# Fitting a helical minibinder to a GAF domain

How does a small protein grip a surface that is partly oily and partly charged? The target, a GAF domain-containing protein from Comamonadaceae, offers nonpolar side chains interspersed with charged groups and exposed backbone. Covering the nonpolar parts is usually rewarding, but polar groups stripped of water need new partners.

Target sequence: MSTAVATPVHEFEQVLRTEGVVAGLRFLNQRVEHRCTAIYRLEAMTVRNLYLYDREGALLPESLGVVPLDDSFCQHAIREGAFLTDDSRVDSRVDGSPFKGVVLAYHGIPLVDKNGELFGTLCHFDFEPRRLSDQEFEFLHEAARVLSTHL

Starting binder, 76 residues: RRSRRARRELRRRFRRALDELRELVKEAGGEGLSAREKRRIRYAFEFYERILESGNEQAMEIQISFMEDLARRLRR

Predicted structure:
Amino acid sequence: MSTAVATPVHEFEQVLRTEGVVAGLRFLNQRVEHRCTAIYRLEAMTVRNLYLYDREGALLPESLGVVPLDDSFCQHAIREGAFLTDDSRVDSRVDGSPFKGVVLAYHGIPLVDKNGELFGTLCHFDFEPRRLSDQEFEFLHEAARVLSTHL
Amino acid sequence: RRSRRARRELRRRFRRALDELRELVKEAGGEGLSAREKRRIRYAFEFYERILESGNEQAMEIQISFMEDLARRLRR
């Protein structure tokens, strides 16, 4: 009997189920060059880092742990359905953010929970410029859909 | 906090903006939009549909001006 090859999204779901959300974020992060992959929860007028994978294993700077919504890049993902910037230094959409020029790459989408309610965002980000391929943009959406059943 | 009237008006604006965006994108048939832009728009609509169905007024408040501005840009 031959066993069908598991798809990447099935592998991601298995990791979530057996190893948890941070291990799932590592799975996502391994597909891209970004230093960090994270989930932020929207809480009134702030976004709070709920889960983080940092491939360098460092602690998240305190200023990125709880961010006023109006200062965050997350607001644009929530507003527009996605926010994709390869280098914030040259992106006028974030001119008002104290993180412009600090978080250089941000590629994020909204997350909903199991009830379809807005939960927050799923993102890859880095302190260096990075690109996100169309394939990995598609995979972020697949991952978000799977995550919705675990949030 | 928003008043009951303000909340009802926000929901009405949101539904109207979403309906208009759907029609504008449908009428354009993808003219002048790359495959990447079409995918991004499709995901945004799916997200806005979920927000409307859930009735999440905070999300609607965040999104409504962008949606209305996008509709204006697509109309020209």

Every structure and outcome here is a computational prediction, not a measurement. Each variant is made from the working design, the best so far, and compared with it.

## 1. F66->Y

Binder F66, in helix 3, rests against target R79 and E80. What does adding a hydroxyl to its ring do?

Result: The calculation favors the variant, which becomes the working design. Y66 keeps the same neighbors, so the contacts do not explain the gain, though a more polar ring may suit these charged surroundings.

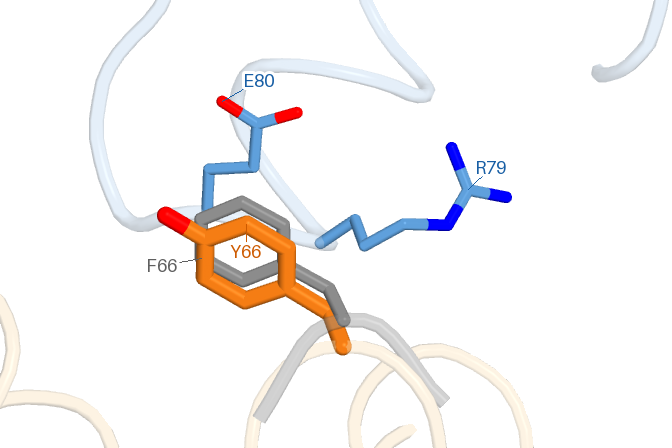
F66->Y beside target R79 and E80, with the old side chain gray, the new one orange and target residues blue. Dashes in these pictures mark polar contacts in a single prediction; the text goes by what most predictions agree on, which may be fewer bonds.

## 2. E46->A and Q58->M

Binder E46, in helix 2, grazes target R145, while Q58, in helix 3, hydrogen-bonds to the backbone of target A44. What if both become nonpolar?

Result: The pair is strongly disfavored and is dropped. A46 makes no lasting contact, and M58 lies against target L42 and A44 without the hydrogen bond. Losing that bond may be costly, but either replacement could be responsible.

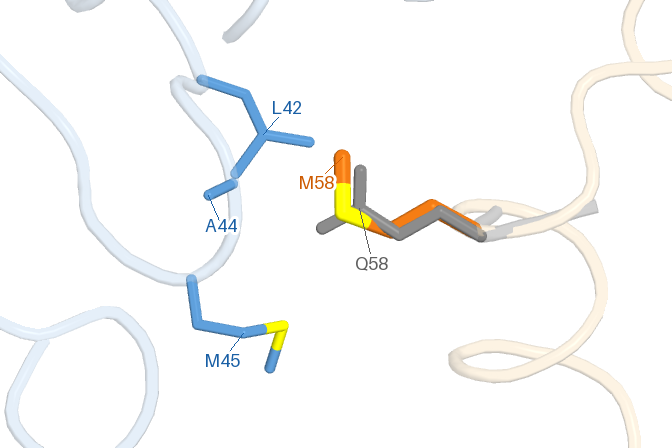
Q58->M with target L42, A44 and M45.

## 3. Y48->E and S54->A

In binder helix 2, Y48 hydrogen-bonds to the backbone of target R79, and S54 brushes target G116 and E117. How do glutamate and alanine fare in their places?

Result: The calculation strongly disfavors them, and the working design stands. The binder can no longer be placed reliably, so its new contacts are unknown. Trading a hydrogen-bond donor for an acid is a plausible cause, although the two replacements cannot be separated.

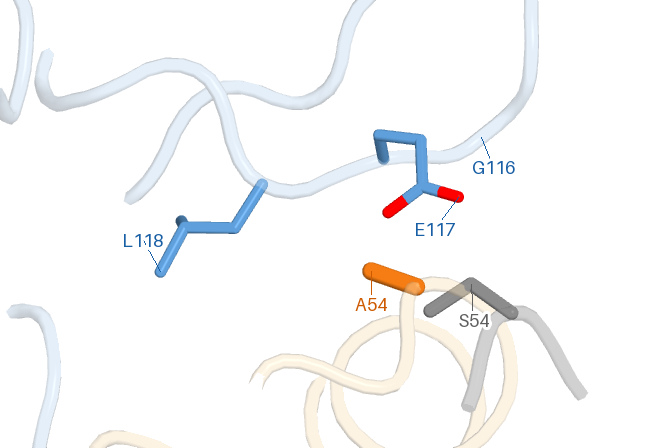
S54->A, with the variant laid onto the earlier design's pose, near target G116, E117 and L118.

## 4. R42->E and R50->T

Also in helix 2, binder R42 has no regular target partner, and R50 only skims target V112 and G116. What follows from replacing both arginines?

Result: This variant is favored, and both replacements carry forward. E42 remains unengaged, while T50 settles against V112 and G116. Binder S54 gains a hydrogen bond to the G116 backbone, and binder R36 and A59 gain contact with target F137 and L118, respectively. Compact threonine may let the helix sit closer, though the reduced positive charge could also contribute.

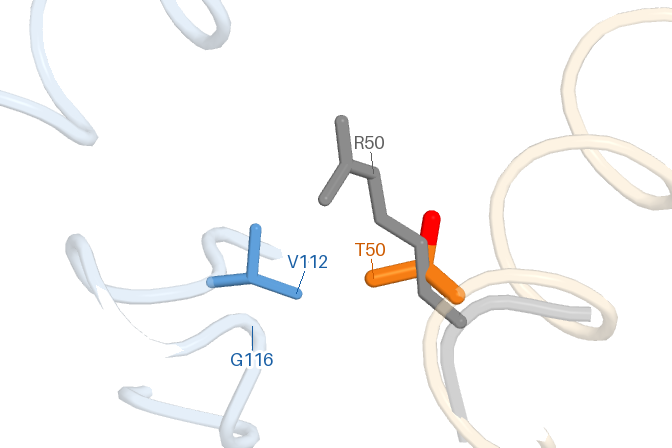
R50->T with target V112 and G116.

## 5. Q58->N

Binder Q58 reaches the backbone of target A44 with its amide. Does it matter if that side chain is one carbon shorter?

Result: The replacement is disfavored, so glutamine stays. N58 only brushes target L42 and A44, and the hydrogen bond disappears. Binder I51 gains contact with target L118, but this apparently cannot make up for the lost reach.

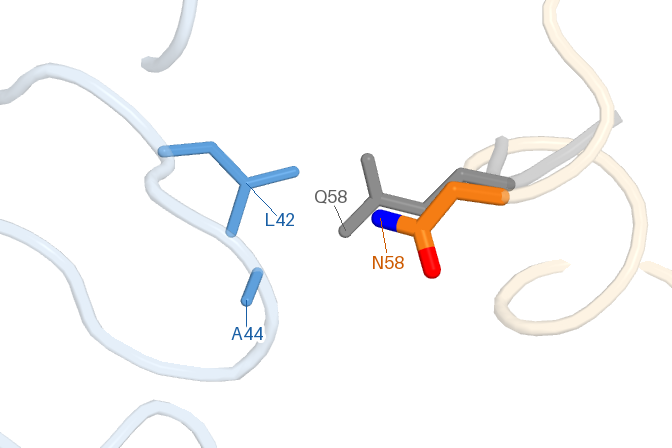
Q58->N with target L42 and A44.

## 6. R36->T

Binder R36, in helix 2, forms a salt bridge with target D134, lies against F137 and hydrogen-bonds to the L132 backbone. What happens with a small, neutral residue here?

Result: The calculation has no real preference, and R36 is retained. T36 touches and hydrogen-bonds to D134, which may offset the lost interactions, including binder R40's packing against target A82.

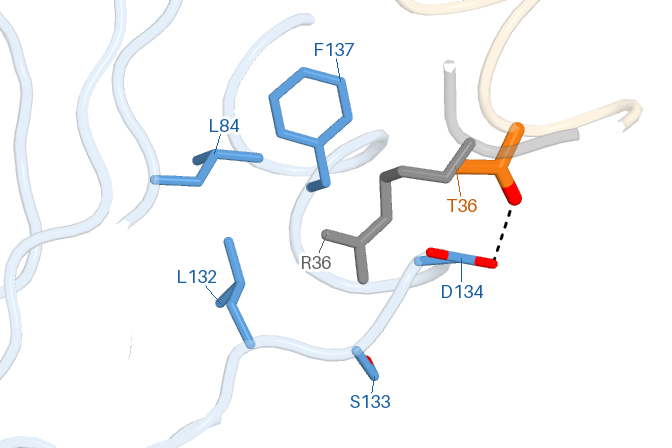
R36->T with target L132, D134 and F137.

## 7. R36->K and Y43->W

Binder R36 engages target L132, D134 and F137. Two turns along, Y43 sits against target F137, E138 and H141 and hydrogen-bonds to E138. How does a different cation paired with a larger ring perform?

Result: Strongly disfavored by the calculation, the variant is set aside. K36 keeps only D134 as a partner, and W43 keeps tyrosine's neighbors but lacks the hydrogen bond. Since position 36 tolerates threonine, suspicion falls on tryptophan's bulk or its missing bond.

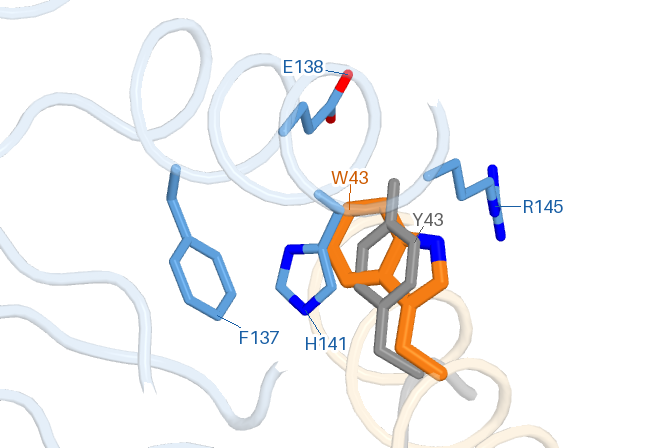
Y43->W with target F137, E138, H141 and R145.

## 8. Y66->R

The ring of binder Y66 lies across target R79 and E80. What does a positive side chain do beside this oppositely charged pair?

Result: Arginine is strongly disfavored, and Y66 remains. The prediction settles on no dependable arrangement of the complex. Loss of the flat ring, or repulsion from R79, may outweigh any attraction to E80.

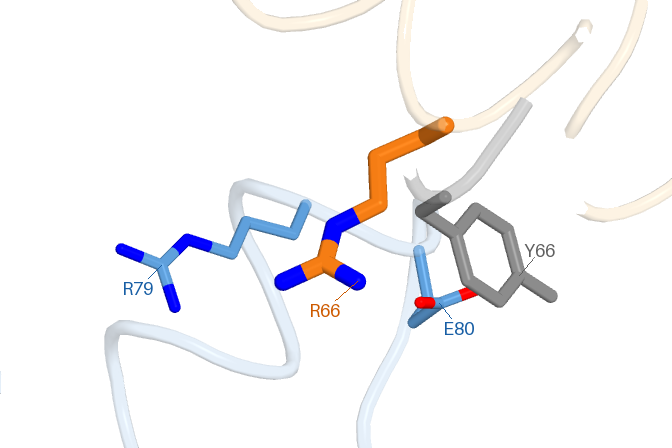
Y66->R with target R79 and E80.

## 9. Q58->D

Binder Q58 still hydrogen-bonds to the backbone of target A44. How does a short acid compare?

Result: The calculation disfavors it, leaving the working design unchanged. D58 has no persistent target contact, and binder R36 loses touch with target F137. Aspartate is short and cannot donate to a backbone carbonyl. Together with methionine and asparagine, it suggests that this position needs both length and a donor.

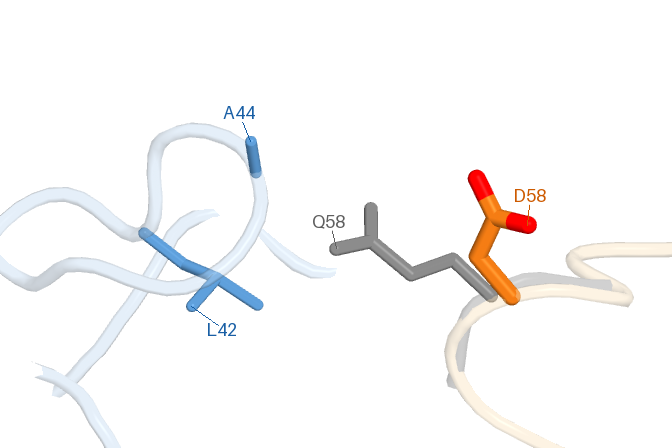
Q58->D with target L42 and A44.

## 10. F47->Y and Q63->I

Binder F47, in helix 2, occupies a nonpolar patch formed by target G81, P110, V112 and L118. Binder Q63, in helix 3, hydrogen-bonds to the backbone of target I78 and leans on R79. What if the first gains a polar group while the second loses one?

Result: The variant is strongly favored and becomes the working design. Y47 keeps the patch, adds contact with I78 and hydrogen-bonds to its backbone. I63 only grazes I78 and R79, while binder I62 gains contact with target M45. The bond to I78 has effectively passed to a ring that is already well seated, which may be more economical, but neither replacement is tested alone.

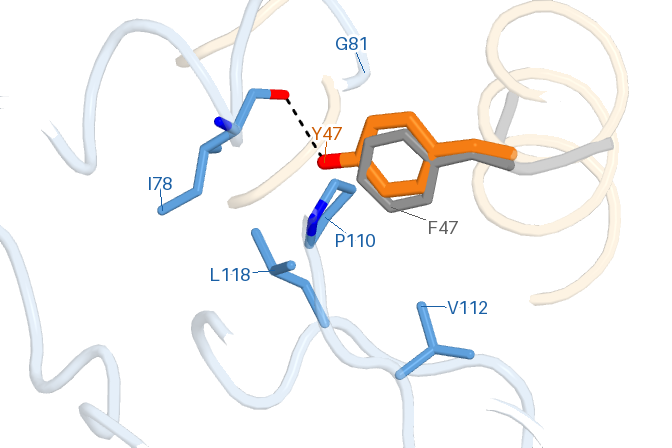
F47->Y with target I78, G81, P110, V112 and L118.

## 11. R36->K

Binder R36 continues to span target L132, D134 and F137. What does lysine do by itself?

Result: It is neither favored nor disfavored, and arginine stays. K36 preserves the D134 salt bridge, while the other partners and binder R40's packing against target A82 fall away. Those extras seem dispensable, which points further toward tryptophan as the difficulty in variant 7, although the working design has since changed.

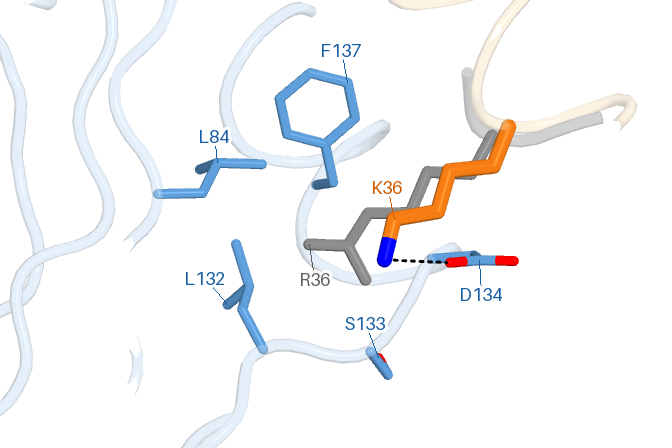
R36->K with target L132, D134 and F137.

## 12. R36->K and Y43->H

Binder R36 pairs with target D134, and Y43 hydrogen-bonds to target E138 alongside F137 and H141. What if lysine at 36 comes with histidine at 43?

Result: The calculation rates the variant about level, and it is not adopted. K36 holds the salt bridge. H43 gives up F137 but still touches H141 and hydrogen-bonds to E138. The contrast with tryptophan suggests that a modest ring able to make this bond matters more than broad coverage.

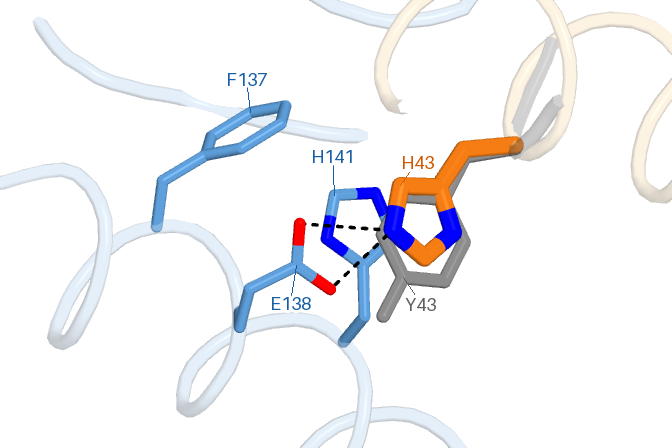
Y43->H with target F137, E138 and H141.

## 13. G30->E and L33->M

Binder G30 and L33 lie in a loop, and neither has a lasting target contact. Does replacing them register?

Result: The assessment is essentially unchanged, and the original loop stays. E30 and M33 are also unengaged, which probably explains the indifference.

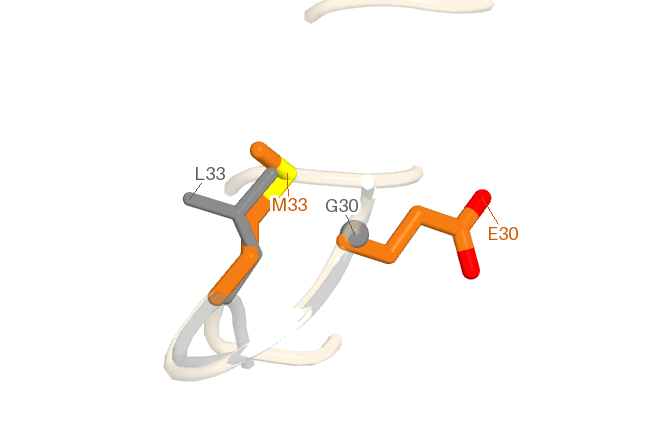
G30->E and L33->M, with no target residue close enough to be drawn.

## 14. A44->Q and L70->Q

The binder's own A44, in helix 2, lightly touches target E80 and G81. Binder L70, in helix 3, has no consistent target partner. What do glutamines bring here?

Result: No clear preference emerges, so neither is kept. Q44 merely brushes E80, and Q70 stays out of contact, apparently leaving the interface much as before.

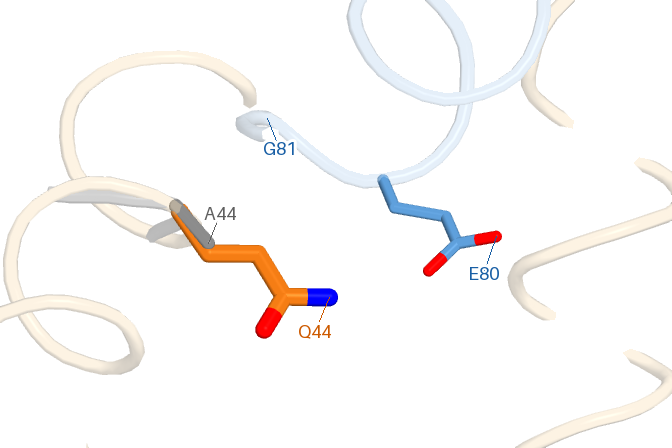
Binder A44->Q with target E80 and G81.

## 15. I51->T and N56->W

Binder I51, in helix 2, rests on target L118, and N56, in the following loop, skims target E117 and L118. What comes of shrinking one and enlarging the other?

Result: The calculation disfavors the combination, and it is discarded. W56 lies against E117 and L118, but T51 disengages. Binder R39, R40 and I62 lose packing against target E138, A82 and M45, respectively, though R40 picks up L84. Lost nonpolar cover at 51 or a shift forced by the large ring could be responsible.

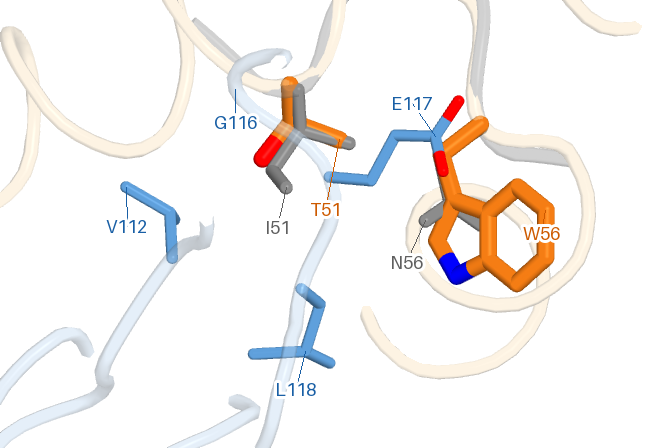
N56->W and I51->T with target V112, G116, E117 and L118.

## 16. A44->Q

Binder A44 has only glancing contact with target E80 and G81. How does glutamine fare when binder L70 is left alone?

Result: The variant comes out about even, and alanine stays. This time Q44 rests against E80 and hydrogen-bonds to its backbone. The new bond may only repay the cost of taking a flexible amide out of water.

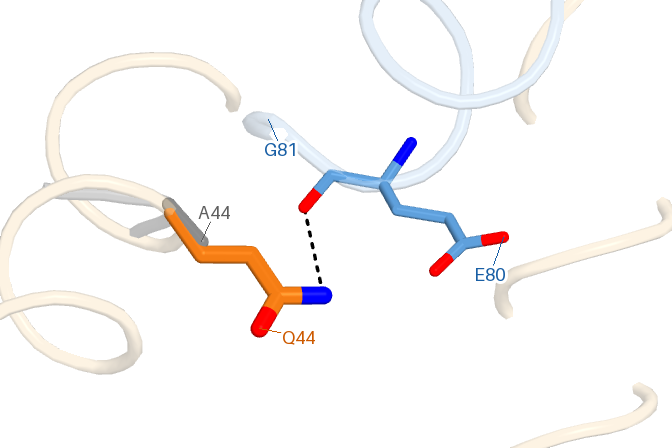
Binder A44->Q beside target E80 and G81.

## 17. A59->M

Binder A59, in helix 3, sits against target L118. What does a longer nonpolar side chain do there?

Result: Methionine is disfavored and is not carried forward. M59 still touches L118, but binder R36 and Q58 lose their hydrogen bonds to the backbones of target L132 and A44, and binder R40 loses its packing against target A82. The extra bulk probably nudges the binder out of position.

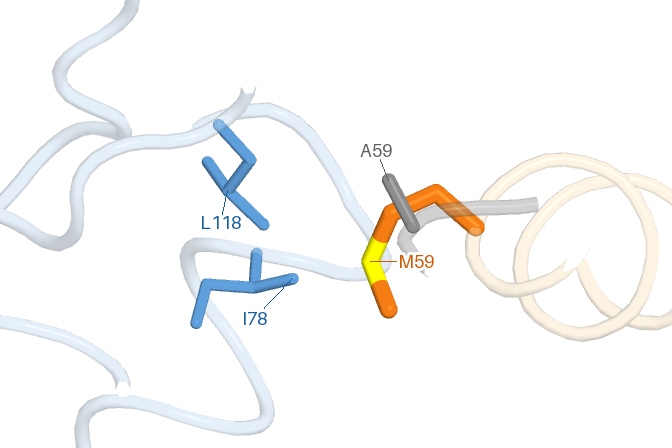
A59->M with target I78 and L118.

## 18. Y43->R and I51->S

Binder Y43 contacts target F137 and H141 and hydrogen-bonds to E138, while binder I51 covers target L118. What happens with a cation at 43 and a small polar residue at 51?

Result: The calculation strongly disfavors this variant, and the working design stands. R43 forms a salt bridge with E138 and touches H141 but leaves F137. S51 loses contact, and binder I62 trades target M45 and L69 for I78. The salt bridge seemingly cannot compensate for lost nonpolar contact, though each replacement's share is unknown.

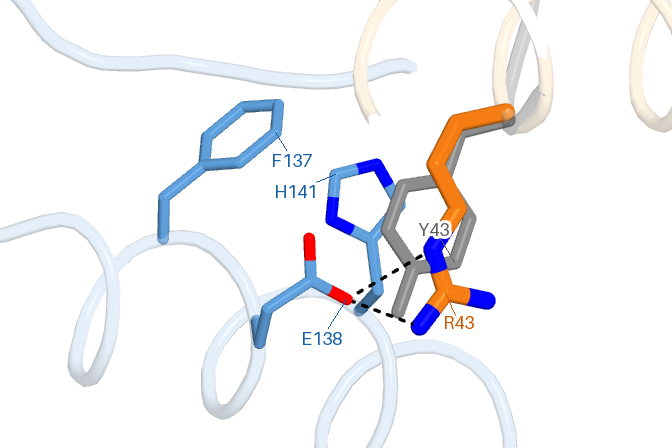
Y43->R with target F137, E138 and H141.

## What this target wants from a binder

The best design overall is variant 10, which carries R42->E, F47->Y, R50->T, Q63->I and F66->Y. The calculation strongly favors it over the start and predicts its interface with confidence.

Final sequence: RRSRRARRELRRRFRRALDELRELVKEAGGEGLSAREKRRIEYAFEYYETILESGNEQAMEIIISYMEDLARRLRR

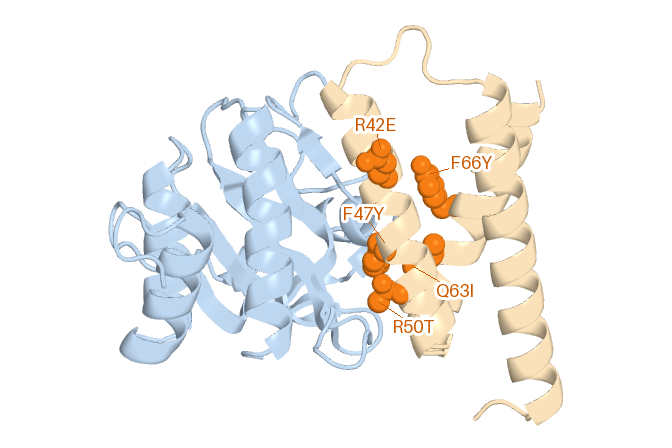
The whole final complex, with the target pale blue, the binder pale orange and side chains that differ from the start as orange spheres.

The predictions favor a nonpolar center surrounded by hydrogen bonds to the target's backbone. Binder Y47 serves both purposes, covering the patch around target P110, V112 and L118 while bonding to I78. Nonpolar I51 and small A59 on the binder cover target L118, and binder I62 meets target M45, L69 and R79. Compact T50 fits against target G116, though both it and Y47 arrive in paired replacements.

Around this center, the favored design has binder Y48, S54 and Q58 bonding to the backbones of target R79, G116 and A44, with position 58 apparently needing glutamine's reach. Tyrosine is preferred at binder 66, across target R79 and E80. Binder 43 accepts tyrosine or histidine, each bonding to target E138. Binder R36 and R39 pair with target D134 and E138, although lysine or threonine serves about equally at 36.

The predictions argue against bulk at binder 59, short side chains at 58 and arginine at 66. Less certainly, since the evidence comes from pairs, they discourage tryptophan or arginine at 43, an acid at 48 and small polar residues at 51.